# Fitting antibody loops to ribosome-binding factor A

How does an antibody grip a surface where acidic and basic side chains crowd around small nonpolar patches? This mostly helical site on ribosome-binding factor A, from the Terrabacteria group, poses that problem: covering the patches means displacing water from the charges beside them.

Target sequence: MSNIKTERISDALIEQISYIIANEVKNGNIKFVTITDVKVSSDLSYAKVYFTVLDESKINETTKALKEASGFIRHELRDRVDIRQIPELTFVYDESIKHAQKIEDIIDKLHEEGK

Starting antibody Fv: VH: EVQLVESGGGLVQPGGSLRLSCAASGFLLMYSKMNWVRQAPGKGLEWVGEIKSFRHGGTTHYAESVKGRFTISRDDSKNSLYLQMNSLKTEDTAVYYCARRPLVFVKSSGSGYDQDPWGQGTTVTVSS VL: DIVMTQTPLSLSVTPGQPASISCKSSQSLRDEFGYDRLNWVLQKPGQSPQRLIYEASRRFSGVPDRFSGSGSGTDFTLKISRVEAEDVGVYYCMQDYGPWTFGQGTKLEIK

Backbone model:
């Protein structure tokens, strides 16, 4: 794997995992999940998938639902990414996201919806 | 099944404004670096500007010929890219395409990536 | 701006014969990860542009293997091993090292 750049693989994984969650996963408990980053090991054996939710009271519930969907998501990635090995996925709540920034984004979104 | 569909082109007088739209399907636009490219009649391809992905801050950059007059934005809830064109000049007459920078390590068969991610274009004519 | 210079600007080829297009950049296109940020794009008559090659030598999915890209740094080549009638159009090299810039285009015609 020495000739594969993990940053490019991370870009592909974040895009494809986000697509699968939005369009292919039918578990309603992972609605409104935003994937913020993917960090993959150099041997492609595992990846940490960082996420946020709008409702912070649902962090544990959402983490559990993502863990239950991880096998399905990993299976779907086989047909979507062209890498030697699809990593095991561990979903981690992104605690680095600033609350003030999130609140401003939510307010801006509500304002754009005309409410 | 990746598709990009441009719309909003038309005939406008110099000094006028138009807003072009690019609707994306088959991928999530917010995770891609997106570009506007134009082609004047009988001429080659010319880059207009870019908007970076959400992961890379969503910042925009423009060709010198359009800087200050054109603005790129996206609406993640509608999976759409926009080009706001103000103070239009006759030299802005062109077919306008939206295009994404391809991601490596993505399979064409599994992701709907079996097509060229360029759109079909929308025609802008700036004429008195 | 990175200037991209293509040669020739026009090419007339007998079907089944090879074709070669050269592209030179005004600066190295090799990024800090060692990838050459050079693309080849084909615009067939009356169609929007379609991608052929990325990272100098990698074919997009669905592009026939008679198309091959080579080169590094500032000098790049697109080769078509056997030109077919469907290959008619204008070929552009394009760099995505920085803000995209295109070569002038090479019009490929069948004799």

Residues are numbered sequentially along each chain. Every structure and outcome here is computed, and none rests on a binding measurement. Each round makes one mutation in the template, the best design so far.

## Heavy-chain CDR-H1 and CDR-H3 on the helical face

What does heavy-chain Y31→L do in CDR-H1? Computed binding goes down. Tyrosine lies against target I14, E15 and S18, and hydrogen-bonds to S18 and the backbone of I35. The variant cannot be placed reliably, but leucine has neither a ring nor a polar tip, so it probably cannot reproduce that mix of contacts.

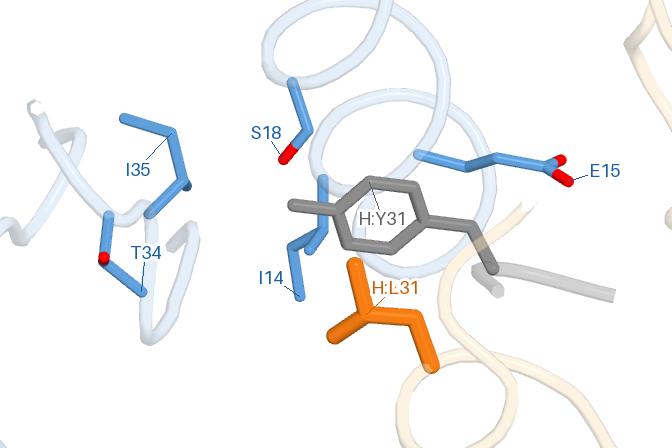
Heavy-chain Y31→L is shown with the old side chain gray, the new one orange, and target residues including I14, E15, S18 and I35 blue. Each close-up shows one of several predicted models, with close polar atoms joined by dashes; a bond that most other predictions lack is treated as absent in the text.

How does heavy-chain F105→R fare in CDR-H3? It is expected to reduce affinity greatly. Phenylalanine nestles among target R8, I9 and I83, while its backbone hydrogen-bonds to that of D82. Arginine yields no dependable pose, and its charge plausibly suits neither the isoleucines nor the positive R8.

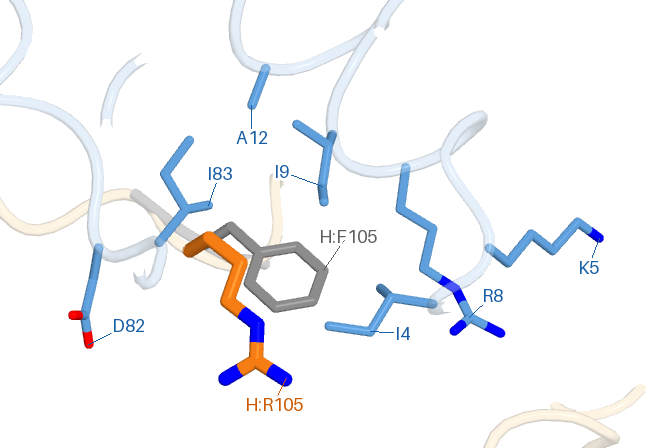
Heavy-chain F105→R is shown with target R8, I9, D82 and I83.

What about the next position, with heavy-chain V106→Y? Computed binding goes down sharply. Valine rests against target A12 and Q16. The variant's placement is uncertain, but a spot so close to the helix may lack room for an aromatic ring.

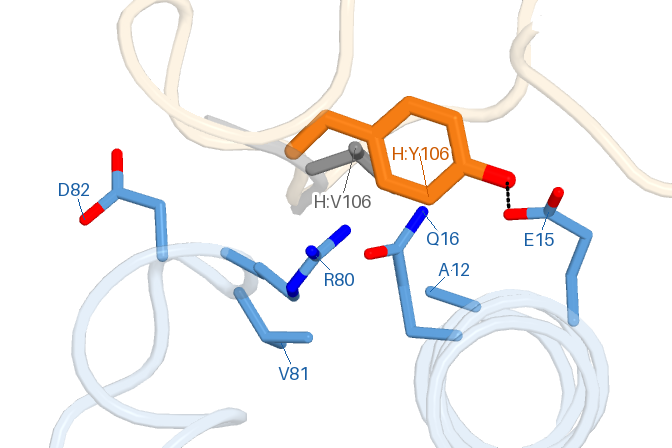
Heavy-chain V106→Y appears beside target A12 and Q16.

What follows from heavy-chain S111→P, further along CDR-H3? Computed binding goes up, and this variant becomes the template. Serine only grazes target Q16 and R80; proline's touch is also light but extends to Y19 and D79. Elsewhere, heavy-chain S32 gains a hydrogen bond to target E15, while heavy-chain V104 loses contact with target R8. Proline restricts the backbone and may steady the loop in a suitable shape.

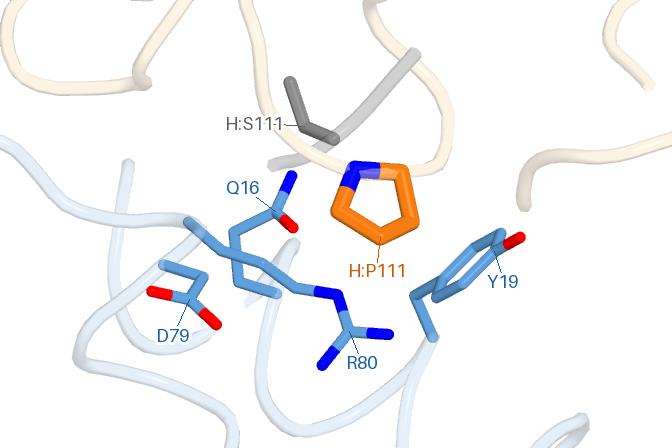
Heavy-chain S111→P is drawn with target Q16, Y19, D79 and R80.

How does this template respond to heavy-chain Y31→R? The mutation is expected to reduce affinity. Arginine keeps the contact with target I14 and hydrogen-bonds to S18 and the I35 backbone, but no longer lies against E15. The pose also shifts: heavy-chain R55 loses its salt bridge to target E7, heavy-chain S32 and H56 lose hydrogen bonds, and heavy-chain R101 approaches the like-charged target R8. These costs seem to outweigh some new packing by CDR-H2.

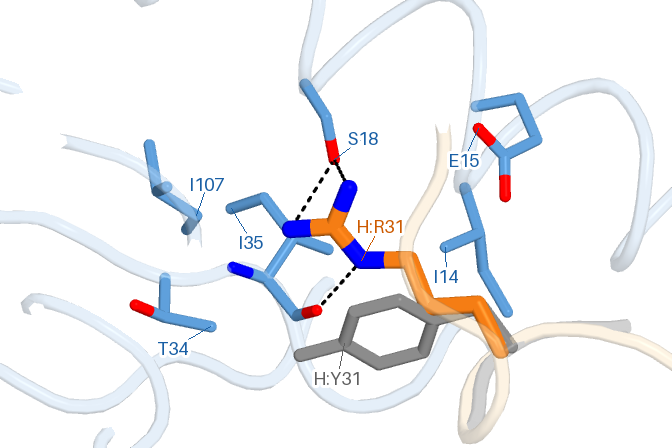
Heavy-chain Y31→R is shown near target I14, E15, S18 and I35, with the old binder laid onto the new pose.

And the opposite charge, heavy-chain Y31→E? Computed binding goes down steeply. No trustworthy pose emerges, but the mutation removes the ring that covers target I14, E15 and S18. It would also put an acid beside E15, and repulsion could explain the size of the drop.

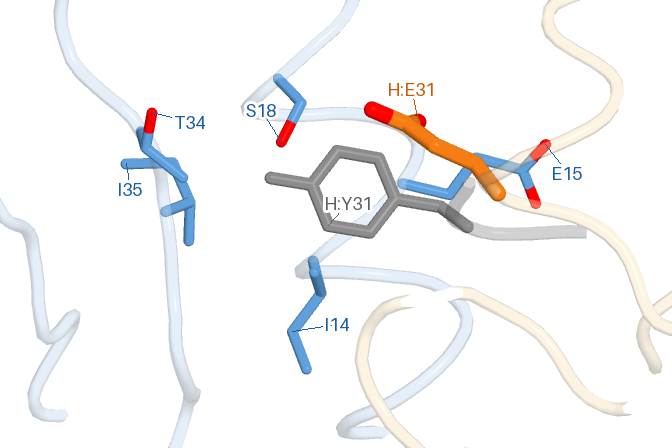
Heavy-chain Y31→E appears with target I14, E15, S18 and I35.

What happens with a smaller nonpolar residue, heavy-chain F105→V? It is expected to reduce affinity severely. In this template, phenylalanine reaches target K5 as well as R8, I9 and I83. The variant has no settled pose; valine is probably too short to span that patch.

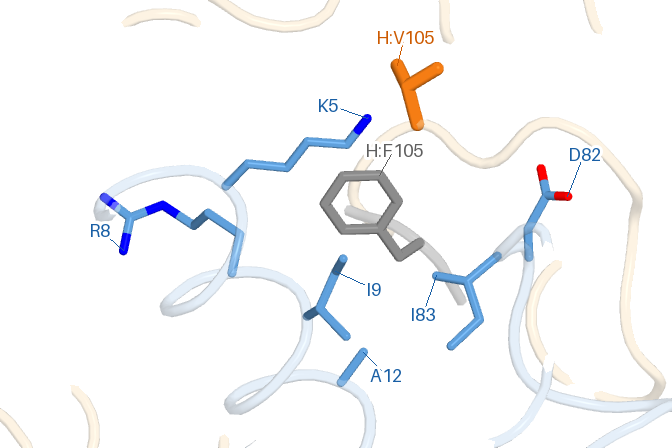
Heavy-chain F105→V is laid onto the earlier pose, beside target K5, R8, I9 and I83.

What is the effect of heavy-chain L28→A in CDR-H1? Computed binding goes up, and alanine joins the template. Leucine leans on target S18, whereas alanine makes no lasting contact. Heavy-chain V104 regains target R8, but the hydrogen bond from heavy-chain S32 to target E15 is lost, as is a salt bridge from light-chain R58 to target D82. These contacts do not explain the gain.

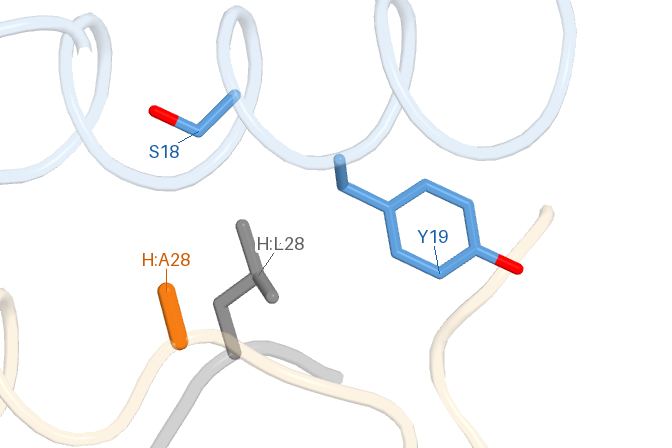
Heavy-chain L28→A is drawn with target S18 and Y19.

## Heavy-chain loops around the target's acidic residues

How does heavy-chain R100→H play out in CDR-H3? Computed binding goes down a long way. Arginine forms a salt bridge with target E15. The variant cannot be positioned with confidence, but histidine is shorter and mostly uncharged at neutral pH, so it is unlikely to sustain that pairing.

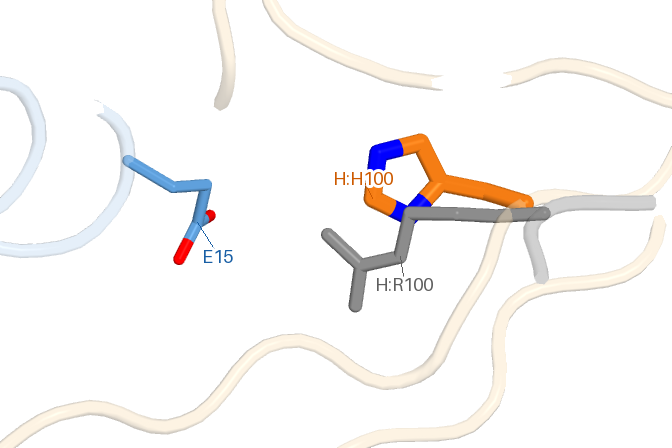
Heavy-chain R100→H is laid onto the earlier pose, next to target E15.

What does the same exchange do in CDR-H2, as heavy-chain R55→H? It is expected to reduce affinity substantially. Arginine forms salt bridges with target E7, D11 and D37 and touches I14. Histidine still touches I14 and hydrogen-bonds to D11, but the salt bridges disappear. This suggests that the acidic cluster needs a positive partner, for which a hydrogen bond is a poor substitute.

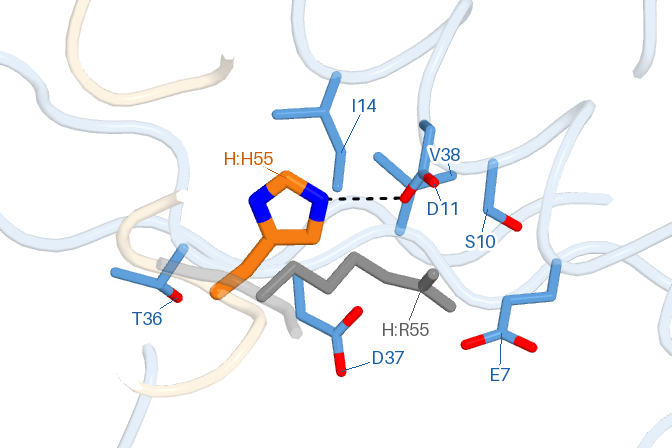
Heavy-chain R55→H is shown among target E7, D11, I14 and D37.

How does heavy-chain F105→V fare now that the template carries heavy-chain A28? Computed binding again goes down sharply. The ring's contacts with target K5, R8, I9 and I83 are the same as before, and valine once more gives no reliable pose. Nonpolar character alone appears insufficient here.

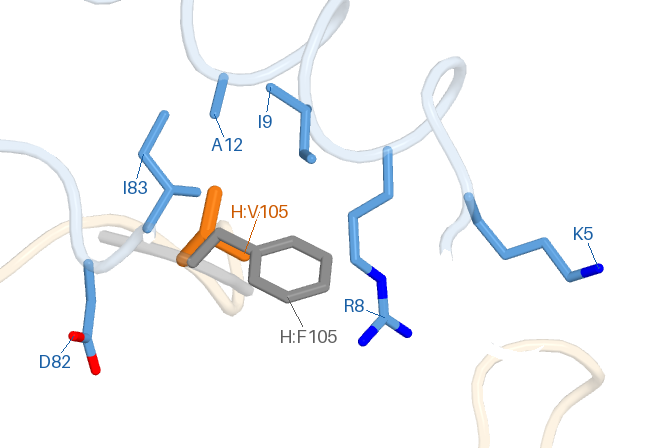
Heavy-chain F105→V appears with target K5, R8, I9 and I83.

What comes of a neutral, polar residue, heavy-chain Y31→Q? It is expected to reduce affinity. Glutamine preserves the hydrogen bonds to target S18 and the I35 backbone, and still touches I14, but gives up tyrosine's packing against E15, S18 and I35. Heavy-chain F54 picks up target I97 and light-chain R58 regains target D82, without making up the difference. With the hydrogen bonds intact, the ring's broad surface is the likely missing ingredient.

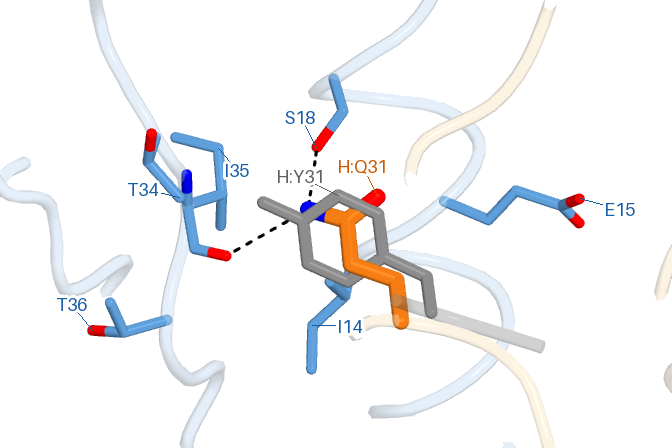
Heavy-chain Y31→Q is drawn with target I14, E15, S18 and I35.

## CDR-H3 near target R78 to D82

What does heavy-chain K107→D change? Computed binding goes down markedly. Lysine runs along target D79, R80, V81 and D82, hydrogen-bonds to the R78 backbone, and pairs backbone to backbone with R80. Aspartate leaves the pose unresolved. It probably lacks the necessary reach, and would bring negative charge close to target D79 and D82.

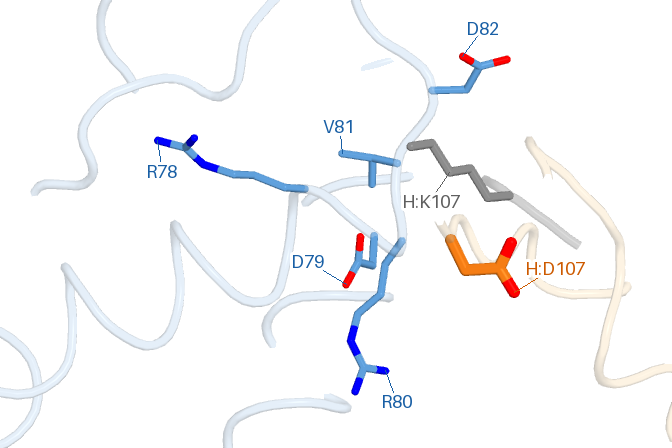
Heavy-chain K107→D is laid onto the earlier pose, along target R78 to D82.

What about the longer acid, heavy-chain K107→E? This too is expected to reduce affinity greatly, and no clear pose emerges. Glutamate offers more length to lay along target D79 to D82, but cannot donate a hydrogen bond as lysine does. Together, the two acids point to charge as a likely problem.

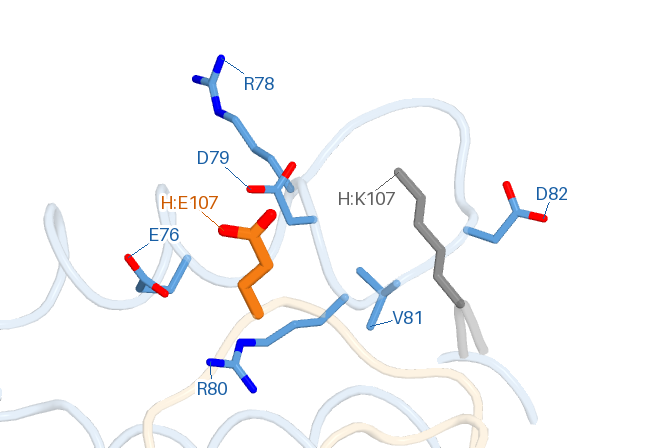
Heavy-chain K107→E is laid onto the earlier pose, with target E76 and R78 to D82.

How does the loop respond to heavy-chain G112→V? Computed binding goes down steeply. Glycine merely brushes target Y19, and the variant has no dependable placement, so contacts say little. The loop may need a backbone shape or a close approach that a branched side chain prevents.

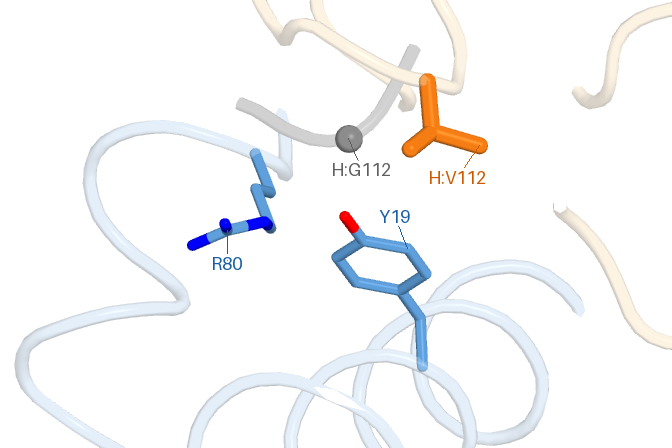
Heavy-chain G112→V appears near target Y19 and R80.

## CDR-H1 and CDR-L1 on the flanks

What results from heavy-chain M30→Y in CDR-H1? The mutation is expected to reduce affinity by a wide margin. Methionine rests on target T34, in a strand. The variant's pose is uncertain, but a rigid ring may not fit where a slim, flexible chain does.

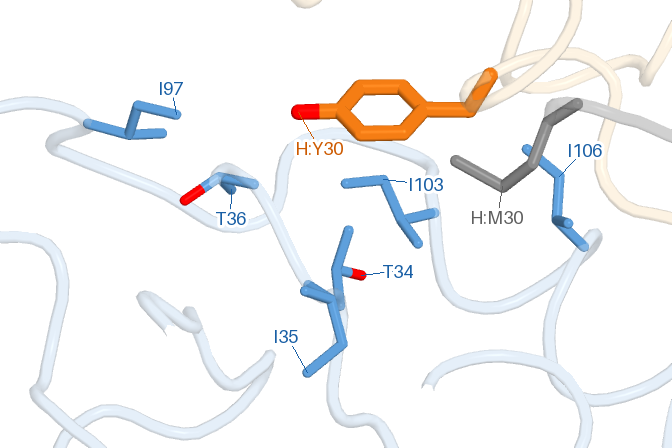
Heavy-chain M30→Y is shown with target T34, I35, T36 and I97.

What does light-chain F33→L do in CDR-L1? It is expected to enhance affinity, and leucine enters the template. Both side chains lie against target I4, K5 and R8, so the local contacts alone do not explain the gain. Elsewhere, heavy-chain Y113 now meets target E15, and light-chain R58 recovers its salt bridge to target D82. The smaller residue may let neighbouring loops settle better.

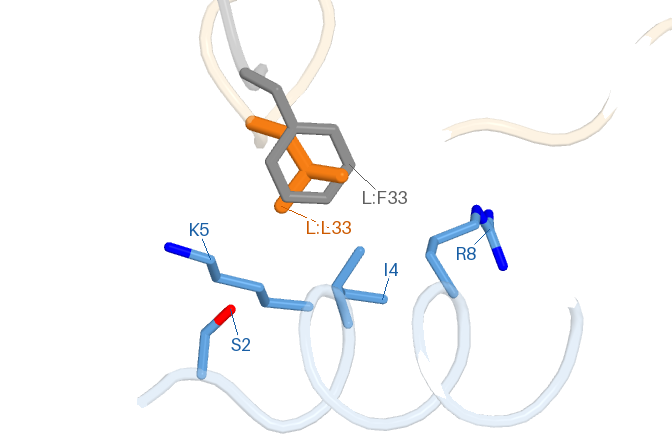
Light-chain F33→L is drawn with target S2, I4, K5 and R8.

## The whole interface

The best design overall carries heavy-chain L28→A and S111→P with light-chain F33→L. Its computed binding is far above that of the start, and its modelled interface is moderately confident.

Final sequence: VH: EVQLVESGGGLVQPGGSLRLSCAASGFALMYSKMNWVRQAPGKGLEWVGEIKSFRHGGTTHYAESVKGRFTISRDDSKNSLYLQMNSLKTEDTAVYYCARRPLVFVKSSGPGYDQDPWGQGTTVTVSS VL: DIVMTQTPLSLSVTPGQPASISCKSSQSLRDELGYDRLNWVLQKPGQSPQRLIYEASRRFSGVPDRFSGSGSGTDFTLKISRVEAEDVGVYYCMQDYGPWTFGQGTKLEIK

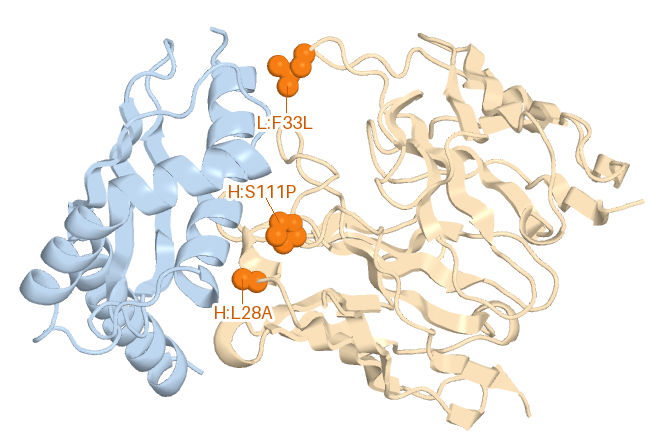
The final complex shows the target in pale blue and the binder in pale orange, with side chains that differ from the start as orange spheres.

The predictions favor aromatic rings at two heavy-chain positions. F105 spans target I9, I83 and their basic neighbours, while Y31 combines packing around target I14 and E15 with hydrogen bonds. Compact heavy-chain V106 suits target A12 and Q16, and flexible heavy-chain M30 suits target T34.

They also favor long, positive heavy-chain side chains near the target's acids: R55 facing E7, D11 and D37, R100 facing E15, and K107 along R78 to D82. Around this core, they prefer a small residue at heavy-chain 28, leucine at light-chain 33, and proline at heavy-chain 111, which rests against target Y19 and R80 in the final model.

On the same computed evidence, the heavy-chain changes to avoid are removing the ring at 31 or 105, placing an acid at 31 or 107, trading arginine for histidine at 55 or 100, and adding bulk at 30, 106 or 112.